# Redesigning a minibinder against an HK97 gp10 family phage protein

The target was an HK97 gp10 family phage protein from an Alphaproteobacteria bacterium, possibly just one domain of it. Its binding site stretched from a hydrophobic helical face, across an exposed strand edge, to a tyrosine-rich patch.

Target sequence: MNDLKLSQTMTRYEAELARMVENLAEQIVIGARSRVMRNLKKPKGNSPLAQSIRAEKDPEGGMRVLTDKSYARYVEFGTVNQPARPFLTPAAAEVRVTFSSVLER

The starting design was a 78-residue minibinder: MSAFKSALKELRKLASQSVSEEEWRRLVVDLVFGQIGLKFPEPEDSPEDRKRREIALRFYERYLKGEEPEDPEEDLEQ

A model of the two together, with the target as the first chain:
């Protein structure tokens, strides 16, 4: 009886963890795209950088939030000559804070 | 979220009660966000990667001018 309940709980936890991780990864994507759009020097209806940000299942487990734009790292971290205009790291940080808040009720 | 919170409540009951609510919450947040990687294209340090870096910096200069590249050549740098 107790062993069956424990096994069912662990199985449920694993499934719910996976769904939550996917959901949070998508929230990071939305926040990162929004930050890219706010940082644009010229107002636009779209941005190739913002559109390139997506979440994918990681073959080794979990999720990854990524972009294929080669210049994205310079936008995020800056260079010796240009200040950083971060979008991905702060989007993740904001989602983390919000999630922690929700766990507190 | 509510199904996730329910699973966490059941797991908390099965876990040691020596962990404070704040410690439990921190462990949950660390577990979840440890499952999410943030990825940028990062070339290896080779002559080909130096050339890719130079191209990327040129696209970055266009981005700074508000001229974000939509050039298919970006797909070749993946």
């Amino acid at each position: 009886m107790n062993d069956l309940k424990l096994s069912q709980t662990m199985t449920r936890y694993e499934a719910e963890l996976a769904r939550m991780v996917e959901n949070l990864a998508e929230q990071i994507v939305i926040g990162a795209r929004s930050r890219v759009m706010r940082n644009l020097k010229k107002p636009k209806g779209n941005s190739p950088l913002a559109q390139s940000i997506r979440a994918e299942k990681d073959p080794e487990g979990g999720m990854r939030v990524l972009t294929d734009k080669s210049y994205a790292r310079y936008v995020e971290f800056g260079t010796v000559n240009q200040p950083a205009r971060p979008f991905l790291t702060p989007a993740a940080a904001e989602v983390r804070v919000t999630f922690s808040s929700v766990l507190e009720r | 979220m509510s199904a996730f919170k329910s699973a966490l409540k059941e797991l908390r009951k099965l876990a040691s009660q020596s962990v404070s609510e704040e410690e439990w919450r921190r462990l949950v947040v660390d577990l979840v966000f440890g499952q999410i990687g943030l990825k940028f294209p990062e070339p290896e340090d080779s002559p080909e990667d130096r050339k890719r870096r130079e191209i990327a910096l040129r696209f970055y200069e266009r981005y700074l001018k508000g001229e974000e590249p939509e050039d298919p050549e970006e797909d070749l740098e993946q």

The binder's first two helices lay against the target's helical face, its short strand paired with the target's strand, and its third helix covered the tyrosines. All structures and binding effects described here were computed, not measured. At each step, a script mutated the best design so far, and the variant was compared with that design.

## Step 1: A3R and E10H

In the binder's first helix, A3 grazed target R12 and E16, while E10 formed a salt bridge with that arginine. Following A3R and E10H, the binder was predicted to bind about as tightly as the starting design, which was kept. R3 paired with target E16 but approached the like-charged R19, and H10 hydrogen-bonded to target Y13. Gains and losses probably cancelled.

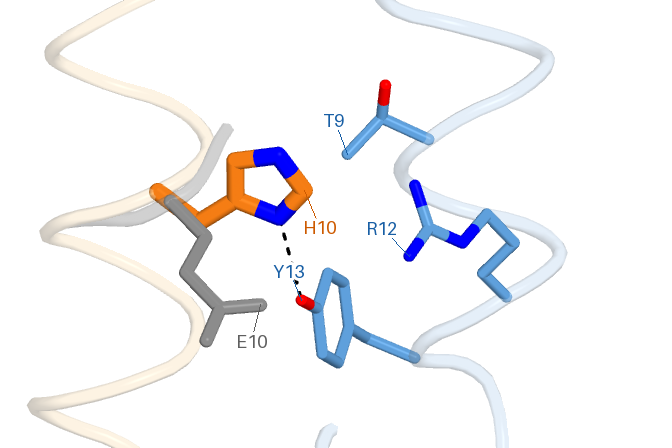
E10H near target T9, R12 and Y13, with the old side chain in gray, the new one in orange and target residues in blue. These views use one predicted model apiece and draw its polar contacts as dashes; the text follows the consensus of the predictions, so the two can differ.

## Step 2: P43S and D75W

Binder loop residue P43 brushed target R73, and D75, in the fourth helix, had no steady partner. In the P43S/D75W variant, predicted recognition was essentially intact, and neither mutation was adopted. S43 stayed peripheral, while W75 reached target S70, a small polar residue that probably offered its ring little burial.

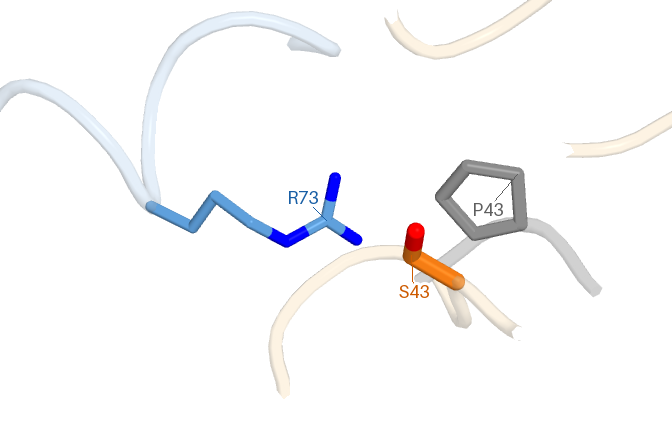
P43S beside target R73.

## Step 3: A3L and V28I

Binder A3 lay at the edge of target R12 and E16, and V28, in the second helix, rested against target L103. In silico, the A3L/V28I variant's affinity was on par with the starting design, which stayed. L3 met target E16, but I28 only skimmed L103, so the extra carbon apparently found no pocket to fill.

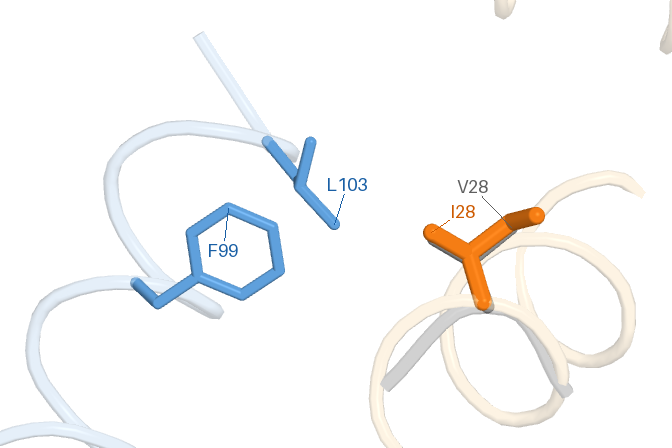
V28I with target F99 and L103.

## Step 4: L8F, L14E, E70L and E74L

In the binder's first helix, L8 touched target Y13 and L14 touched target T9. Its loop residue E70 met target P48, while E74 had no lasting contact. Given all four mutations, predicted binding stayed about level, and none was kept. F8 retained target Y13, E14 met target M1, L70 loosened from P48 and L74 remained unengaged. Little new hydrophobic surface seemed to be buried.

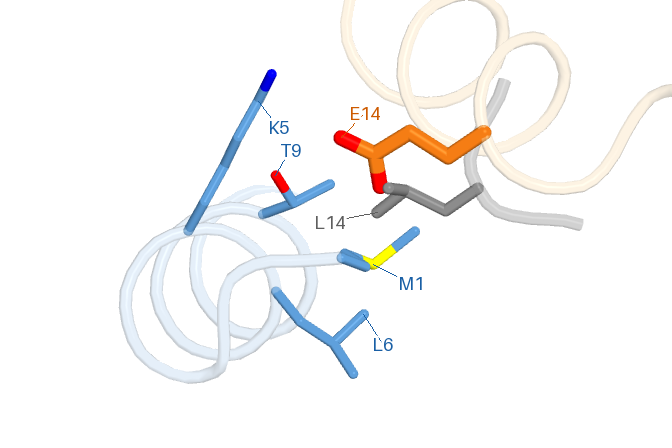
L14E among target M1, K5, L6 and T9.

## Step 5: E77N and Q78R

The binder's last residues, E77 and Q78, made no steady contact with the target. With E77N and Q78R in place, the modelled target was engaged about as well as before, so the starting design remained. Neither replacement found a partner, suggesting that the tail's charge mattered little.

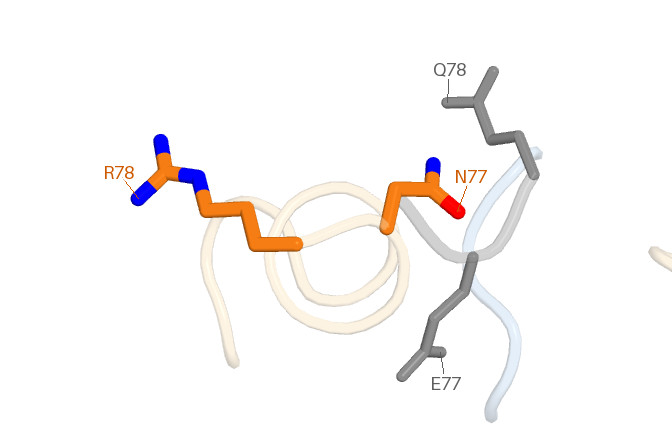
E77N and Q78R, with the old binder laid onto the new pose and no target residue close enough to draw.

## Step 6: Q35L and Y60F

Just before the binder's strand, Q35 touched target V21 and made a backbone hydrogen bond with target M63. In the third helix, Y60 lay against target Y74, V75, T79 and Q82 and hydrogen-bonded to the Y74 backbone.

Following Q35L and Y60F, the binder was predicted to bind more tightly, becoming the best design so far. L35 kept its predecessor's contacts and added target L17 and G62, while F60 kept the ring's packing without the hydrogen bond. Leucine plausibly suited its greasy surroundings better than glutamine, though neither mutation was tested alone.

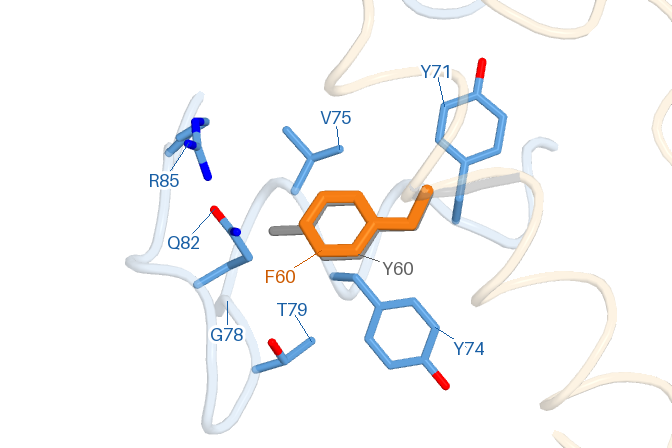
Y60F against target Y74, V75, T79 and Q82.

## Step 7: K5H and A56L

Binder K5, in the first helix, hydrogen-bonded to the backbone of target V102 and R105 and touched L103. In the third helix, A56 met target S70 and Y74. In the K5H/A56L variant, predicted recognition was poorer, and both mutations were dropped. H5 lost hold of the target, perhaps lacking lysine's reach. L56 touched target S70 and Y71, and may have crowded binder F59 and Y63, which both left that tyrosine.

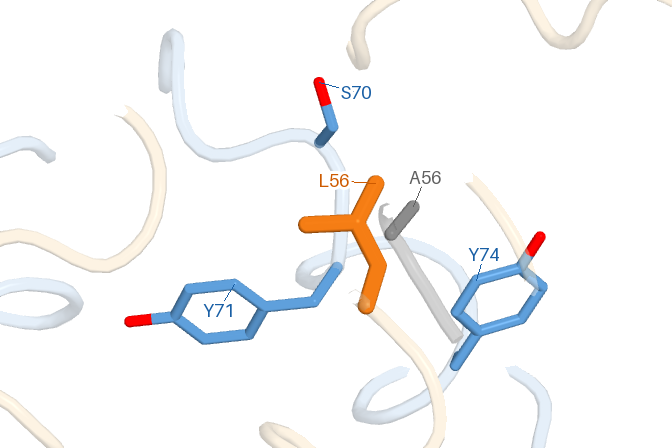
A56L near target S70, Y71 and Y74.

## Step 8: M1P and F60M

The binder's first residue, M1, nestled against target M20, F99 and V102, while F60 covered target Y74, V75, T79 and Q82. In silico, the M1P/F60M variant's affinity declined relative to the step 6 design, which stayed. P1 made no steady contact, and M60 lost target T79. Either the missing terminal packing or the loss of a broad, rigid ring could have been responsible.

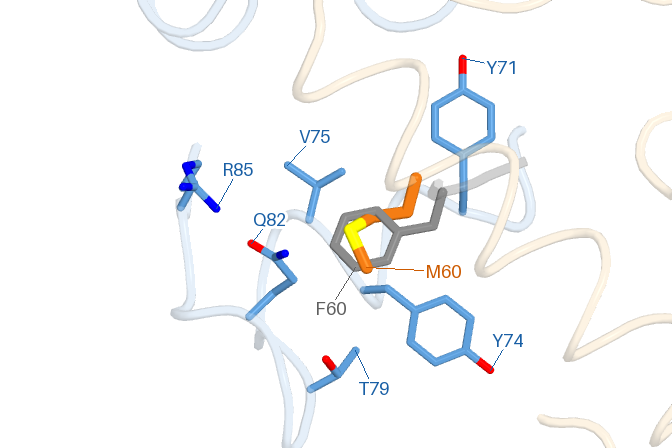
F60M with target Y74, V75, T79 and Q82.

## Step 9: G37V and F40G

Binder strand residue G37 made backbone hydrogen bonds with target M63 and V65. Just beyond it, F40 sat among target T67, A72, R73, E76, F77, F87 and L88. Given G37V and F40G, predicted binding dropped, and the variant was discarded. V37 preserved the pairing and touched target R64, but G40 had no steady contact. Emptying the phenylalanine's pocket was the likelier cause.

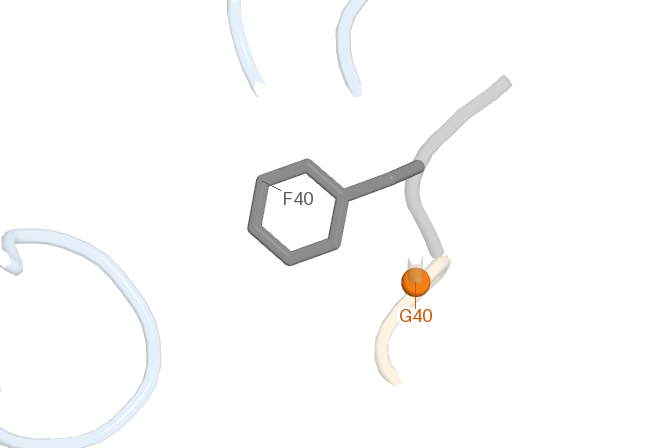
F40G, with the old binder laid onto the new pose and no target residue close enough to draw.

## Step 10: F4L, V29I, V32G and F59L

Binder F4 touched target L17, M20, F99 and L103. In the second helix, V29 met target R96, F99 and S100, and V32 also met F99. In the third, F59 leaned on target Y71.

With these four mutations in place, the modelled target was engaged better, making this the best design so far. I29 now lay against target M20, F99 and L103, G32 made only glancing contacts, and L59 retained target Y71. L4 moved to target G61, binder M1 lost its contacts, and binder L11 gained target E14 and L17. Smaller residues at 4 and 32 may have let the helices resettle, with isoleucine taking over F4's hydrophobic patch.

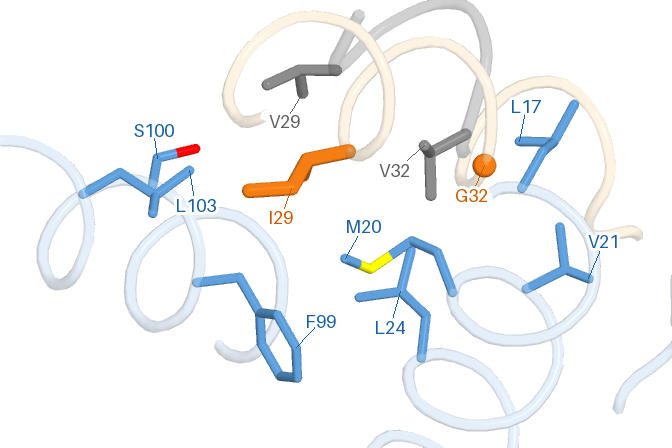
V29I and V32G facing target L17, M20, V21, L24, F99 and L103.

## Step 11: P41S and E68M

Binder loop residue P41 touched target T67, D68 and K69, and its backbone hydrogen-bonded to target R73. In a later loop, binder E68 met target L40, S47 and P48, hydrogen-bonding to the serine. Following P41S and E68M, the binder was predicted to bind about as tightly, and the step 10 design remained. S41 kept only the backbone bond, while M68 touched target K44 and P48. A new backbone hydrogen bond from binder P69 to target Y71 may have offset the losses.

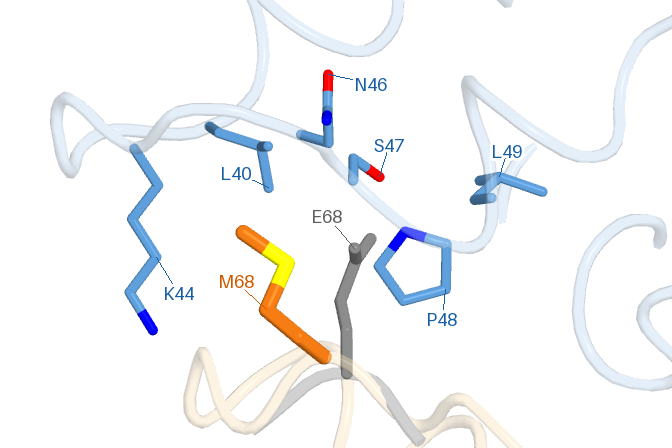
E68M near target K44, S47 and P48.

## Step 12: S16A and R25L

Binder S16, in the first helix, grazed target L6, and R25, in the second, rested on target L103. In the S16A/R25L variant, predicted recognition was poorer, so it was set aside. Both replacements kept those contacts, leaving no direct explanation, although binder E21 lost its salt bridge with target R12.

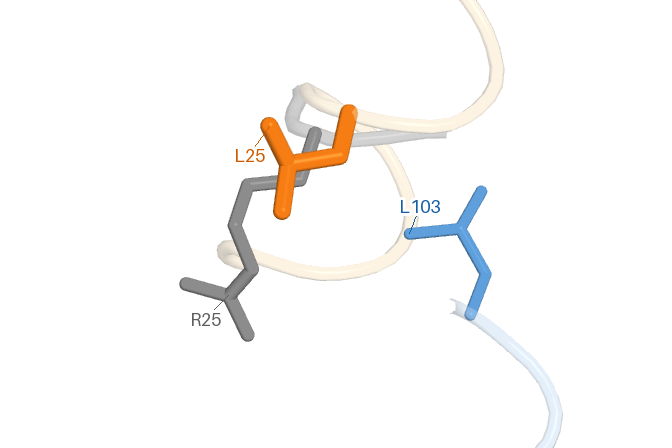
R25L beside target L103.

## Step 13: R12W, E21W, A56I and F60V

Binder R12 skimmed target L6 and M10, and binder E21 paired with the target's own R12. In the third helix, A56 touched target S70, and F60 spanned target Y74 to Q82. In silico, this variant's affinity fell far below the best design so far, and it was dropped. Neither tryptophan found a partner. I56 and V60 gathered around target Y71 and Y74, leaving T79 and Q82 behind. Losing both the salt bridge and the ring's reach probably contributed.

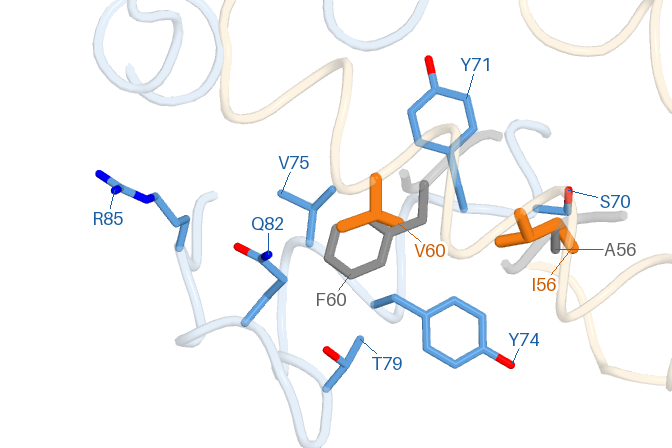
F60V and A56I with target Y71, Y74, V75, T79 and Q82.

## Step 14: R25F, I29V, L38V and E70K

Binder R25 touched target L103, and I29 touched target M20, F99 and L103. Strand residue L38 met target V65 and L88, while loop residue E70 met target P48. Given these mutations, predicted binding dropped, and none was carried forward. F25 spread over the isoleucine's patch, but V29 lost L103, and V38 and K70 barely reached the target. The shorter valines may have cost more packing than the new ring supplied.

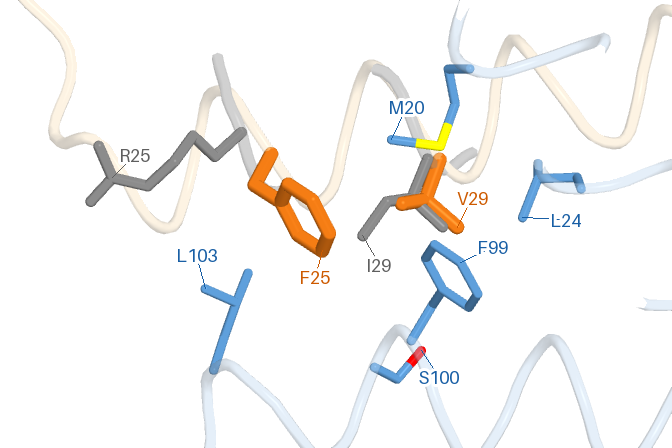
I29V and R25F against target M20, F99 and L103.

## Step 15: Y63N and L64I

In the binder's third helix, Y63 sat among target L40, L49, Y71 and V75, and L64 touched target Q82. With Y63N and L64I in place, the modelled target was engaged about as well, and the step 10 design stayed. N63 hydrogen-bonded to target K44, while I64 met target N39 and R85 and made a backbone hydrogen bond with K41. This alternative arrangement apparently compensated for the missing ring.

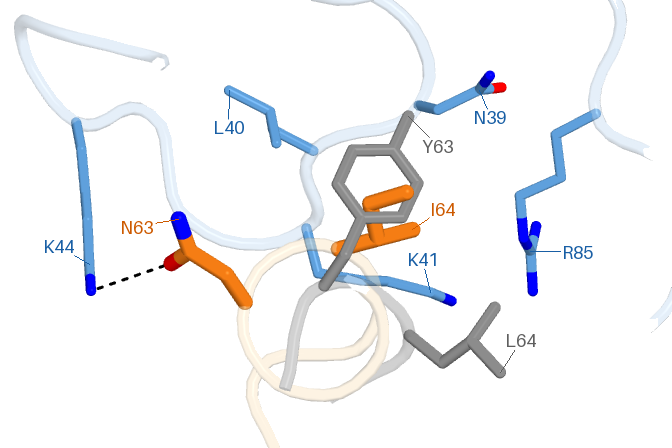
Y63N and L64I near target N39, K41, K44 and R85, with the old binder laid onto the new pose.

## Step 16: I29M and F33L

In the binder's second helix, I29 covered target M20, F99 and L103, and F33 touched target L24, V95 and R96. Following I29M and F33L, the binder was predicted to bind less tightly, and both were discarded. M29 traded target M20 for S100, L33 lost target V95, and binder D30 lost its salt bridge with target R96. Both replacements were hydrophobic, so shape was the likely problem.

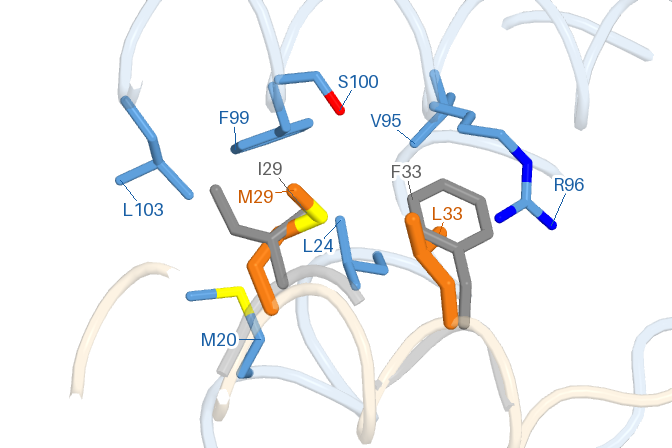
I29M and F33L with target M20, L24, V95, R96 and F99.

## Step 17: L11I, L14K, P41N and L64Y

Binder L11 lay against target M10, Y13, E14 and L17, and L14 grazed that tyrosine. Binder P41 met target T67 to K69 and R73, and L64 touched target Q82. In this variant, predicted recognition was far poorer, and it was dropped. I11 only brushed the target, K14 lost contact, and N41 made just a hydrogen bond to the target D68 backbone. Y64 added target P83 and R85, apparently too little to offset the looser first helix and loop.

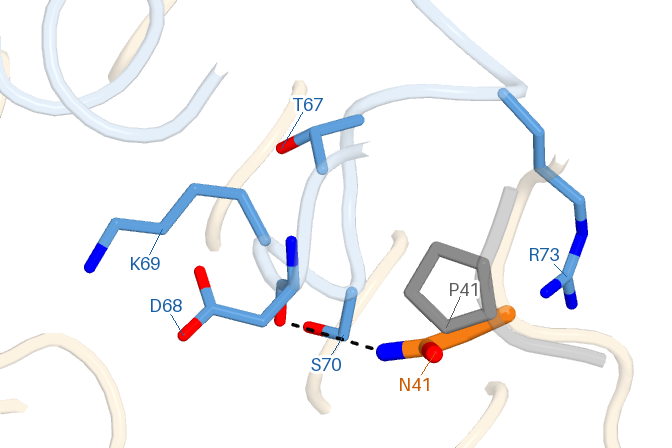
P41N near target T67, D68, K69 and R73.

## Step 18: I29V, L31T, L59Y and L64A

Binder I29 touched target M20, F99 and L103, and L31 grazed target L17. In the third helix, L59 met target Y71, and L64 met target Q82. In silico, this variant's affinity declined steeply, leaving the step 10 design in place. The pose shifted: V29 kept F99 but swapped M20 and L103 for R96, T31 and A64 made little or no contact, and Y59 retained Y71. Trimming several hydrophobic side chains together may have unseated the binder.

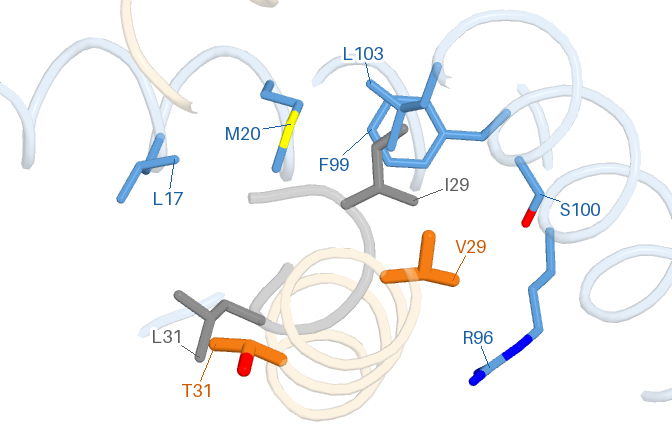
I29V and L31T with target L17, M20, R96, F99 and L103.

## Step 19: A7M and L59N

Binder A7, in the first helix, just reached target L17, and L59 rested against target Y71. Given A7M and L59N, predicted binding rose, and both were adopted. M7 made firmer contact with L17, while N59 still met Y71. Methionine's longer nonpolar chain plausibly filled space that alanine had left, although the two mutations were not separated.

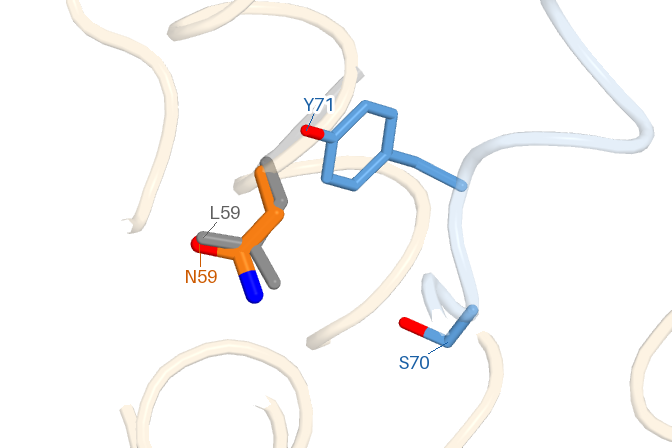
L59N beside target S70 and Y71.

## The resulting design

The best design overall combined the mutations from steps 6, 10 and 19, differing from the start by F4L, A7M, V29I, V32G, Q35L, F59N and Y60F. It was predicted to bind far better than the starting design, with a confidently modelled interface.

Final sequence: MSALKSMLKELRKLASQSVSEEEWRRLVIDLGFGLIGLKFPEPEDSPEDRKRREIALRNFERYLKGEEPEDPEEDLEQ

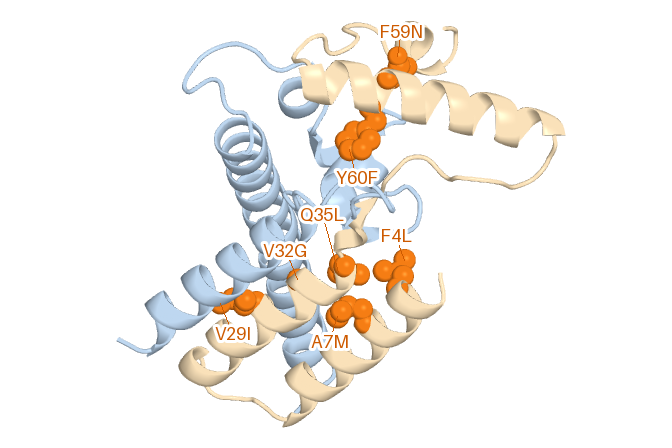
The final complex, with the target in pale blue, the binder in pale orange and side chains that differ from the start as orange spheres.

## What this target wants from a binder

On the target's helical face, the predictions favored well-fitted hydrophobic side chains: binder M7, L11 and L35 around target L17, binder I29 against target M20, F99 and L103, and binder F33 against target L24 and V95. Smaller residues at binder positions 4 and 32 accompanied this arrangement. Salt bridges from binder E21 and D30 to target R12 and R96 bordered it.

In the middle, the favored designs kept their backbone pairing with target M63 and V65, a leucine at binder position 38 and a phenylalanine at 40. At the far end, they placed binder F60 over target Y74, V75, T79 and Q82. Position 59 accepted a small polar residue, and position 63 could give up its ring when other contacts formed.

The predictions argued against stripping binder F40, shrinking F33 or L38, replacing F60 with a nonaromatic residue, changing I29 to valine or methionine, or enlarging A56. Bulk at the fringes and changes to the tail brought no predicted gain. Because every step combined mutations, these preferences remain inferences about individual positions.